The target is a DUF4279 domain-containing protein from Xanthomonadaceae.

Target sequence: MSSSVCYASLAIYAKHDREAEIVDLLGSAPSLAGERRGTFSCIYSTRDVLEHASVEEHVQYLQEKFSDSTQALTRLSDEGCEIRVWIYFGVAQVNRAFVLQDGFIKWLSLFNADVCVDAWVELES

Starting nanobody, numbered sequentially along the chain: QVQLQESGGGLVQPGGSLRLSCAASGSTSDLANAGWYRQTPGNQRELVATISLRRITNYADSLKGRFTISRENAENTVYLQMNSLKPEDTAIYYCKYAAWRNSHDFDDYWGQGTQVTVSS

The two are predicted to dock like this:
């Protein structure tokens, strides 16, 4: 029995609304975009896109989806956008692990992206 | 915490038009992207159109030119204008809003669905 909630997102943060440009450059509409507390964000989420997938499969999906957009992401980073991959990671058992493969890490480094893990303990009553 | 109320569905003859509306109420300050989806029995729910707060739109390729999504942000309402309706457009139409949960994630809120029937 494994209650293994996980998914991932690519987030692009900017100082002002660049939504139309980002959509043009990346060729797809974000799951959510808007300005909140002085920061503009575009979020490309894998939630509800993959069923029963591992963290590794979620981040592979993001890399494949945006593989042709690497230069656009690099440009956005060079222009001052902050780019982040979020990993959403629930732990139902004593432990749980995932691996970020070398190719994914190298890909993120091209546009100075970081990774943040939003982790929680899943409780059963 | 966000409630969606759809309206505007019904029975229409081929070639006719309908305008669907979806009004959001409750805790609406974090609403962002909205959209319309449709579903026929035995099939997956499919995208019809989406619209951002800045009114950037996206349409399913097969529907481009016949359907128009719009929104009135002051009233938290999204609309779908459907023209030149065909029998294959018969479906339950659902609205969706995405809302920020925090700085990096969001929740989806779905309407109850409204039936559109195009008689042949």
């Amino acid at each position: 029995m494994s209650s293994s909630v996980c998914y991932a997102s690519l987030a692009i943060y900017a100082k002002h609304d660049r939504e139309a440009e980002i959509v043009d450059l990346l060729g797809s509409a974000p799951s959510l975009a808007g300005e909140r507390r002085g920061t503009f964000s575009c979020i490309y989420s894998t939630r509800d896109v993959l069923e029963h997938a591992s963290v590794e499969e979620h981040v592979q999906y993001l890399q494949e989806k945006f593989s042709d957009s690497t230069q656009a992401l690099t440009r956005l980073s060079d222009e001052g956008c902050e780019i982040r991959v979020w990993i959403y990671f629930g732990v139902a058992q004593v432990n749980r692990a995932f691996v970020l493969q070398d190719g994914f890490i190298k890909w993120l480094s091209l546009f100075n992206a970081d990774v943040c893990v939003d982790a929680w303990v899943e409780l059963e009553s | 915490q966000v409630q969606l109320q759809e309206s505007g569905g019904g029975l229409v003859q081929p070639g006719g038009s309908l305008r669907l509306s979806c009004a959001a109420s409750g805790s609406t300050s974090d609403l962002a992207n909205a959209g319309w989806y449709r579903q026929t029995p035995g099939n997956q729910r499919e995208l019809v159109a989406t619209i951002s707060l800045r009114r950037i739109t996206n349409y399913a390729d097969s529907l481009k030119g016949r359907f128009t999504i719009s929104r009135e942000n002051a009233e938290n309402t999204v609309y779908l204008q459907m023209n030149s309706l065909k029998p294959e457009d018969t479906a339950i139409y659902y609205c969706k809003y995405a809302a920020w949960r925090n700085s990096h994630d969001f929740d989806d809120y779905w309407g109850q669905g409204t039936q559109v029937t195009v008689s042949s």

All structures and binding outcomes here come from computer prediction, not from measurement.

Q: Which way does binding move with N to L at position 102 of the binder?

A: Downward: predicted binding deteriorates, so the starting design remains the reference. N102, in CDR3, only grazes target R36, and the candidate cannot be placed reliably. Leucine may be too greasy for this spot, but so faint a contact explains little.

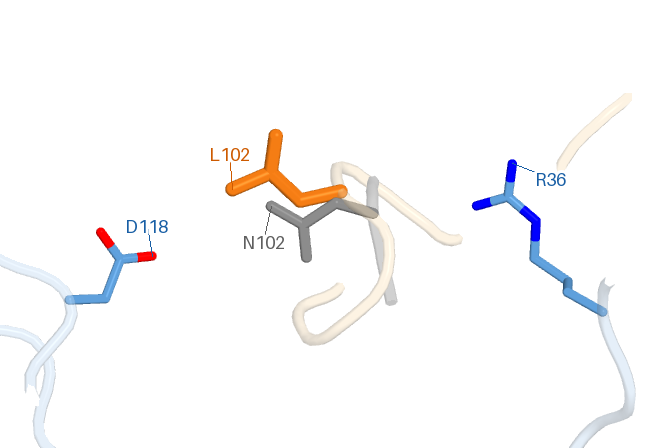
N to L at position 102 near target R36 and D118, with the old side chain gray, the new one orange and target residues blue. These views use one predicted model apiece and draw its polar contacts as dashes; the description keeps to bonds found in a majority of the models.

Q: Would N to F at position 102, with S to Y at 103, strengthen the grip?

A: No, the modelled grip weakens, and the reference stays. Both CDR3 residues sit lightly against target R36, with S103 also near target Y13. Aromatic rings might crowd this turn, though the candidate's position is too uncertain to tell.

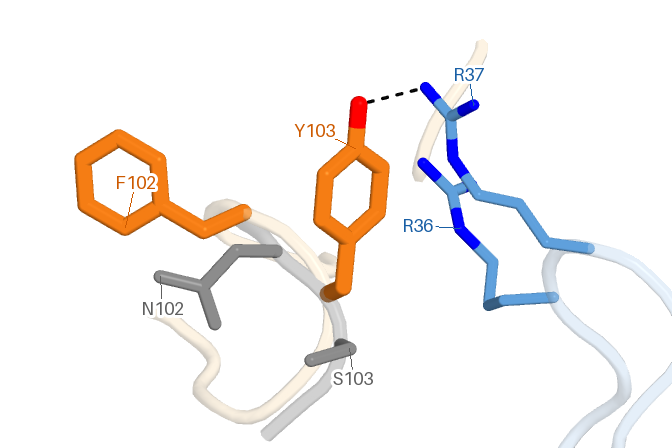
N to F at position 102 and S to Y at 103, with target R36 and R37.

Q: How does binding shift with N to T at position 33, S to T at 52, A to V at 99 and S to T at 103?

A: It shifts downward in the prediction, and the candidate is dropped. In the reference, N33 of CDR1 hydrogen-bonds to the backbone of target P30 and A33, and S52 of CDR2 to target E19, while A99 and S103 make only glancing contact. Every new side chain branches close to the backbone, which could disturb the loops, but no dependable complex emerges.

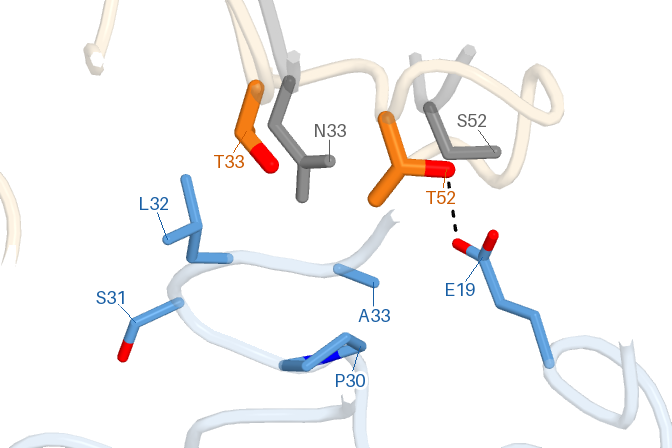
N to T at position 33 and S to T at 52, with target E19 and P30 through A33.

Q: Are R to E at position 101 and D to P at 107 worth keeping?

A: No, computed binding declines. The binder's R101 lies near target R47, so reversing its charge might seem helpful. But proline also restricts the CDR3 backbone where D107 brushes that same arginine. With the binding mode unresolved, either substitution could be responsible.

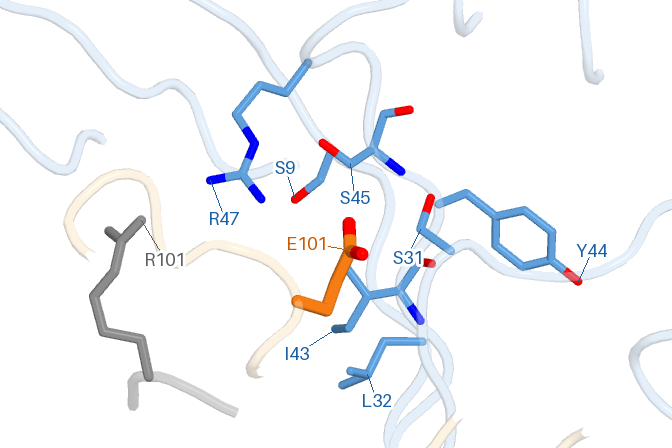
R to E at position 101, laid onto the reference pose, with target L32, I43, S45 and R47.

Q: Do S to N at position 52 and H to R at 104 leave binding increased, decreased or unchanged?

A: Decreased, by prediction, so neither is kept. The binder's H104 rests against target W86 and Y88, hydrogen-bonds to target D118, and uses its backbone to bond with Y88. Arginine may fit less neatly than that compact ring, though the binder's S52 bond to target E19 is also at stake. The candidate finds no clear placement.

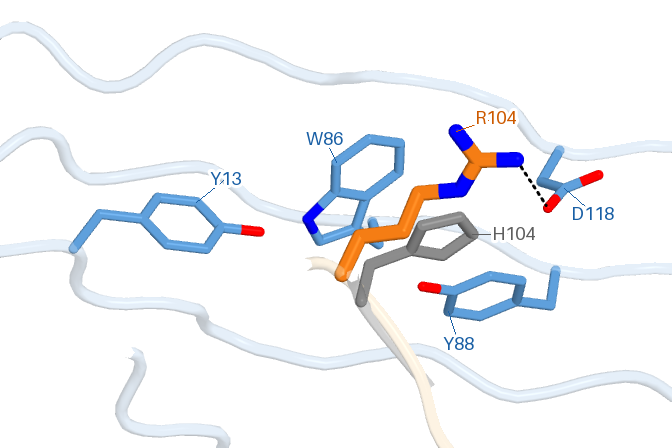
H to R at position 104, with target Y13, W86, Y88 and D118.

Q: In which direction does F to W at position 106 take binding?

A: Upward: predicted binding improves, and this becomes the reference. F106, in CDR3, lies against target S31, L32 and S45. Tryptophan gives up S45 but reaches I43 and R47, keeping the backbone hydrogen bond to R47. The larger ring probably covers this partly hydrophobic patch better. Elsewhere, the binder's D30 gains a salt bridge to target R37, while its N33 and S52 lose their hydrogen bonds.

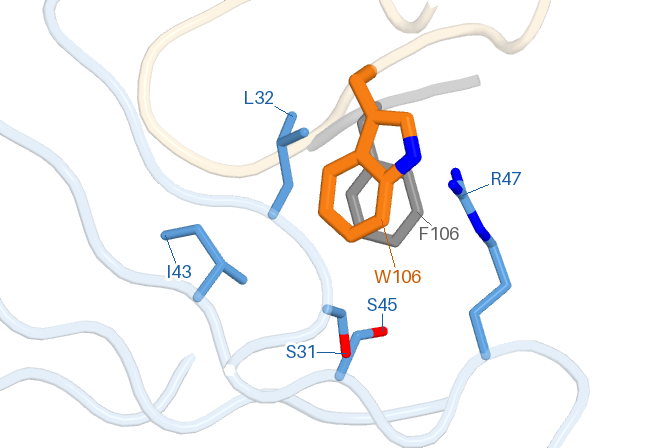
F to W at position 106, with target S31, L32, I43, S45 and R47.

Q: Would the binder hold tighter with D to S at position 30, N to S at 33, N to H at 102 and D to N at 105?

A: No, its predicted hold is far weaker, and the reference stands. The candidate removes the charges that pair binder D30 with target R36 and R37, and binder D105 with target R47. Losing both could be costly, but with several substitutions and no trustworthy structure, the cause stays open.

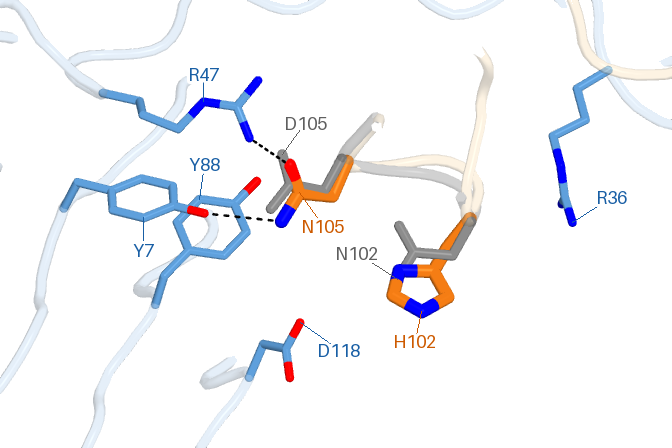
D to N at position 105 and N to H at 102, with target Y7, R36, R47, Y88 and D118.

Q: How, if at all, does binding shift with R to S at position 54, N to S at 102, H to Y at 104 and W to E at 106?

A: It shifts sharply downward in the model, so nothing carries forward. Serine cannot make the salt bridges from CDR2's R54 to target D17 and E35. Glutamate puts a charge where the binder's W106 covers target L32 and I43, and the H104 ring is replaced too. Any of these might explain why the candidate never settles into place.

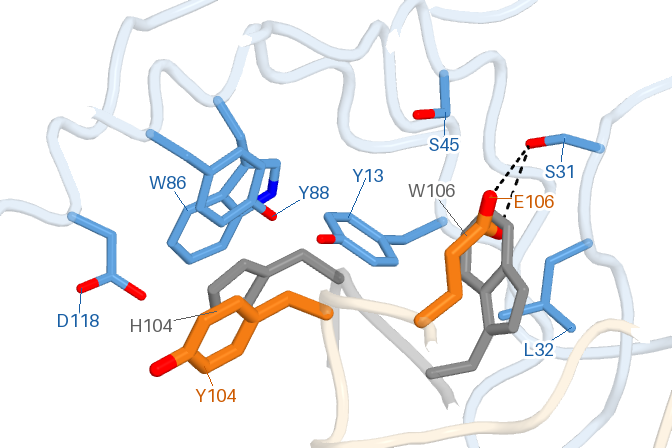
H to Y at position 104 and W to E at 106, with target S31, L32, W86, Y88 and D118.

Q: Would N to M at position 33, L to R at 53, W to Q at 100 and D to L at 105 be worth adopting?

A: Yes, computed binding improves, and all four enter the reference. The binder's M33 keeps contact with target L32, a natural partner for methionine, and position 53 still has no steady partner. Q100 retains target L32, G34 and R36 but lets go of A33, S41 and I43. L105 stays against target Y88, giving up the hydrogen bond to Y7 and the salt bridge to R47.

Meanwhile, the binder's S52 regains its bond to target E19, N58 meets target A29, and R101 no longer sits near the like charge of target R47. These shifts may outweigh the losses, but the gain belongs to the set.

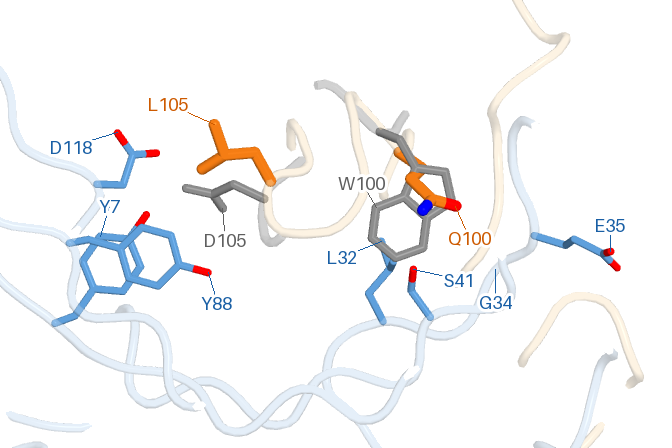
W to Q at position 100 and D to L at 105, with target Y7, L32, G34, S41 and Y88.

Q: How would you classify the effect of D to N at position 30?

A: Essentially unchanged in the prediction, so the reference keeps D30. This CDR1 residue trades a salt bridge with target R36 for a hydrogen bond to it, suggesting that a neutral polar partner is enough.

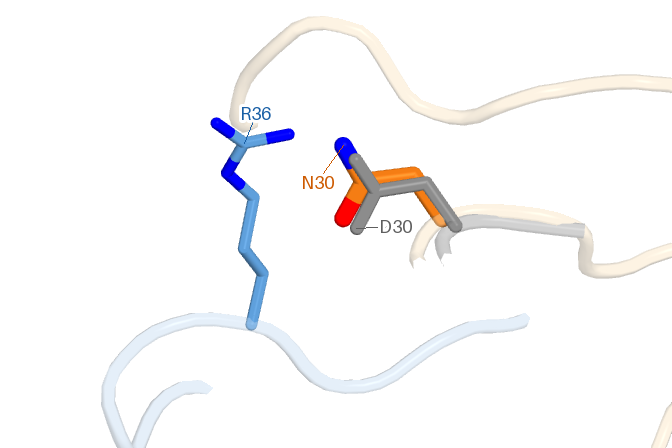
D to N at position 30, with target R36.

Q: Which way does binding go with R to K at position 54, I to M at 56, N to R at 102 and L to I at 105?

A: Steeply downward, as modelled, and the candidate is set aside. The binder's K54 only skims target D17, where arginine made a salt bridge, and I105 loses leucine's contact with target Y88. M56 adds target V23 to its contacts with E19 and A20, while R102 remains peripheral. The losses at 54 and 105 are plausible causes: similar side chains can differ considerably in reach and shape.

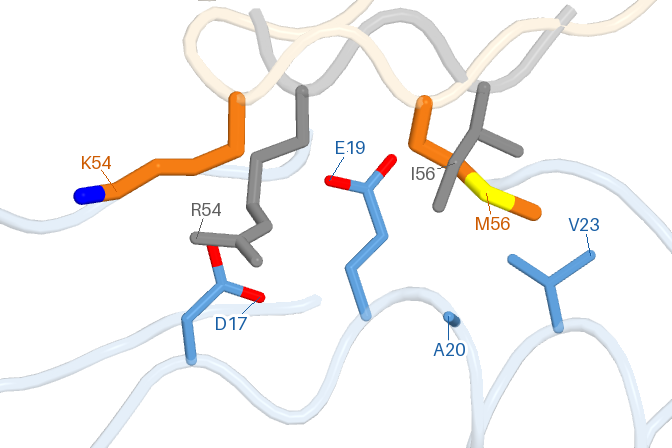
I to M at position 56 and R to K at 54, with target D17, E19, A20 and V23.

Q: Would S to I at position 103 and H to M at 104 tighten the grip?

A: No, the predicted grip is much weaker, and the reference holds. The binder's S103 now nestles against target Y13 and bonds to it through the backbone. Isoleucine may crowd that spot, and methionine cannot reproduce histidine's hydrogen bond to target D118. Both are inferences, since the candidate's placement is unreliable.

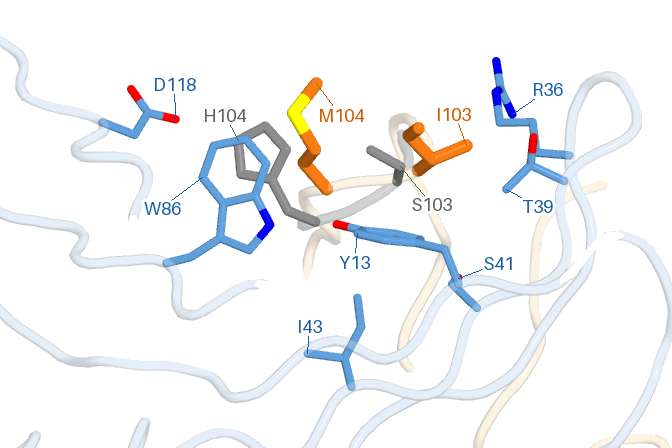
H to M at position 104 and S to I at 103, with target Y13, R36, W86 and D118.

Q: What happens to binding with Q to W at position 100?

A: It shifts downward in the prediction, so Q100 stays. Tryptophan recovers target A33, S41 and I43, but other contacts go: binder S52 with target E19, the backbone of binder R101 with target R36, and the close fit of binder H104 against target D118. In this background, the big ring seems to gain local contact at the expense of the wider interface.

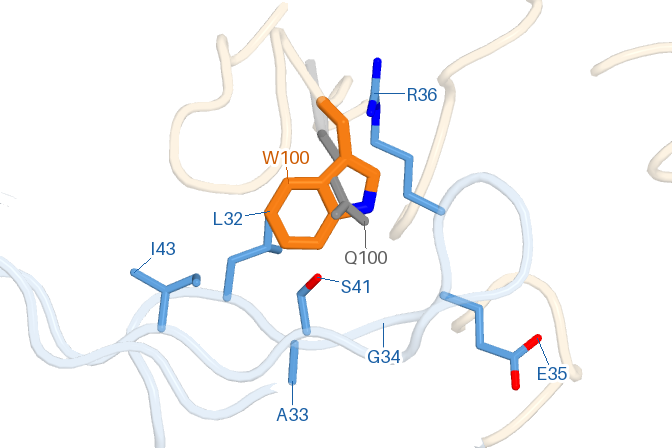
Q to W at position 100, with target L32, A33, G34, R36, S41 and I43.

Q: Do S to Y at position 52 and R to K at 101 earn a place in the binder?

A: No, modelled binding declines severely. Y52 keeps the hydrogen bond to target E19 and spreads over V23, A29, P30 and A33. Yet its CDR2 neighbours suffer, with R54 losing target D17 and I56 losing E19, so the ring may be pushing the loop away. The binder's K101 also lacks the backbone bond to target R36.

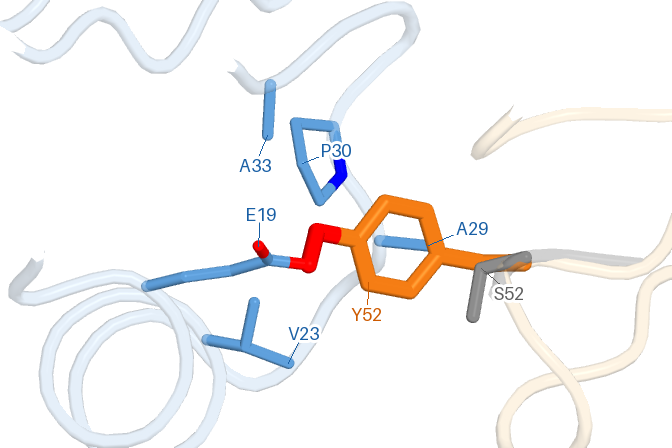
S to Y at position 52, with the old binder laid onto the new pose, near target E19, V23, A29, P30 and A33.

Q: Is binding increased, decreased or unchanged by S to Y at position 52, I to E at 56, S to A at 103 and L to F at 105?

A: Greatly decreased, by prediction, leaving the reference in place. Glutamate puts a negative charge where the binder's I56 touches target E19, inviting repulsion. Bulk at 52 and altered fits against target Y13 and Y88 may contribute, but there is no credible complex to check.

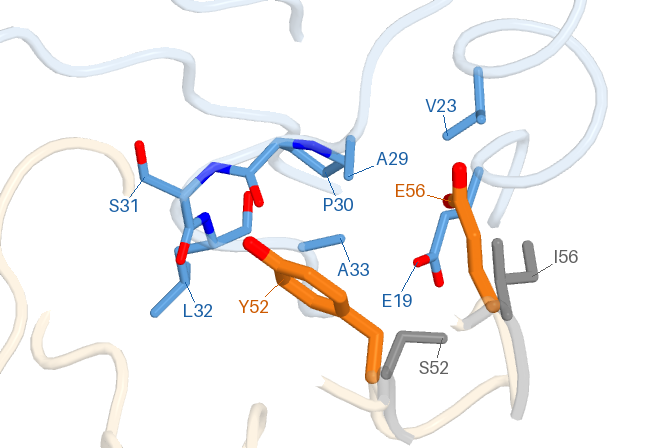
I to E at position 56 and S to Y at 52, laid onto the reference pose, with target E19, V23, A29 and P30.

Q: In which direction does binding move with R to V at position 101 and L to R at 105?

A: Upward: computed binding improves, making this the reference. The binder's V101 preserves the bond to target R36, which runs through the backbone. R105 lies against target Y88, as leucine did, and adds a salt bridge to target D118. Arginine suits an aromatic ring beside an acid, making it the likelier contributor, though neither substitution is tested alone.

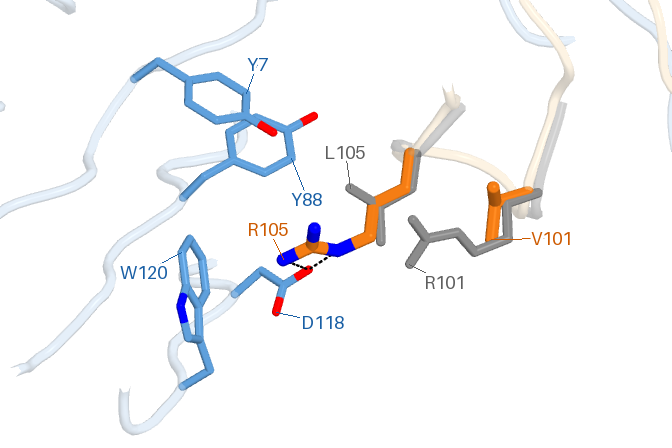
L to R at position 105 and R to V at 101, with target Y7, Y88, D118 and W120.

Q: Would A to S at position 98, with Q to W at 100, strengthen the binder's hold?

A: Yes, predicted binding strengthens, and both join the reference. Position 98 of CDR3 just brushes target L32 either way. W100 extends glutamine's contacts with target L32 and R36 to A33, S41 and I43, and binder D30 settles against R36. This time the contacts with target E19 and D118 survive, although binder W106 loses target S31. Tryptophan's value apparently depends on its surroundings, which now differ at 98, 101 and 105.

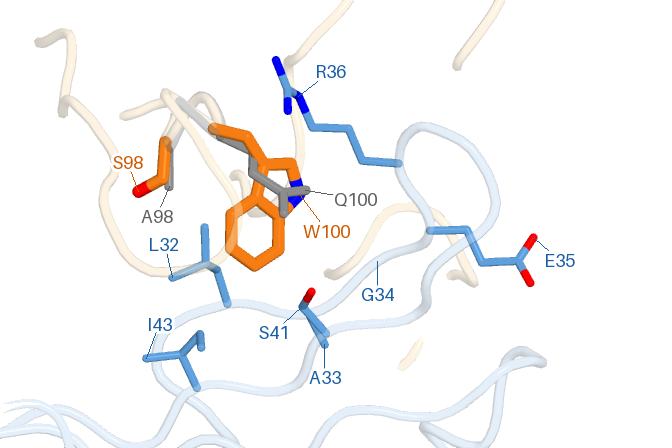
Q to W at position 100 and A to S at 98, with target L32, A33, R36, S41 and I43.

Q: How does binding respond to D to S at position 30 and M to V at 33?

A: It shifts downward in the model, so the reference is retained. The binder's V33 still touches target L32, but S30 has no lasting contact where aspartate paired with target R36. Since asparagine was tolerated earlier, serine's short reach may matter more than its missing charge, though valine could share the blame.

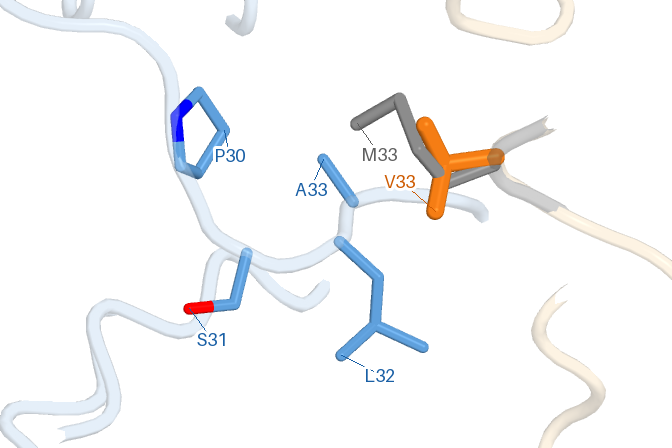
M to V at position 33, with target P30, S31, L32 and A33.

The best design overall is the candidate that brings in S98 and W100. It also carries M33, R53, V101, R105 and W106, and is predicted to bind far better than the start, with a confidently modelled interface.

Final sequence: QVQLQESGGGLVQPGGSLRLSCAASGSTSDLAMAGWYRQTPGNQRELVATISRRRITNYADSLKGRFTISRENAENTVYLQMNSLKPEDTAIYYCKYSAWVNSHRWDDYWGQGTQVTVSS

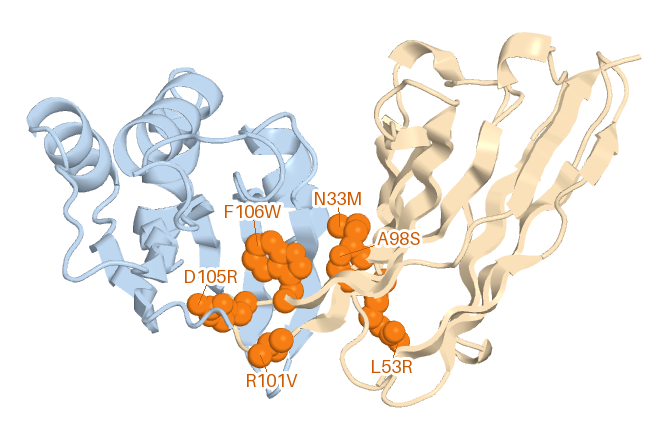
The final complex, with the target pale blue, the binder pale orange and side chains that differ from the start as orange spheres.

For this target, the predictions favor a CDR3 that covers the hydrophobic patch at target L32 and I43. Tryptophan at binder position 106 is the clearest gain, while tryptophan at 100 fares well only in the right company. Around target W86, Y88 and D118, they favor histidine at 104 and arginine at 105, which combine contact with aromatic rings and polar bonds to the acid. The small polar N102 and S103 are best left in place.

In CDR1, the favored design sets M33 against target L32 and offers target R36 a polar partner at 30, where aspartate or asparagine appears to serve. In CDR2, it keeps S52 for target E19, R54 for target D17, and I56 against target E19 and A20.

The predictions discourage leucine at 102 and, less certainly because these came with other substitutions, bulk at 52, acids at 56 or 106, serine at 30, and replacing R54 or H104. Above all, they favor added contact that leaves the rest of the interface intact.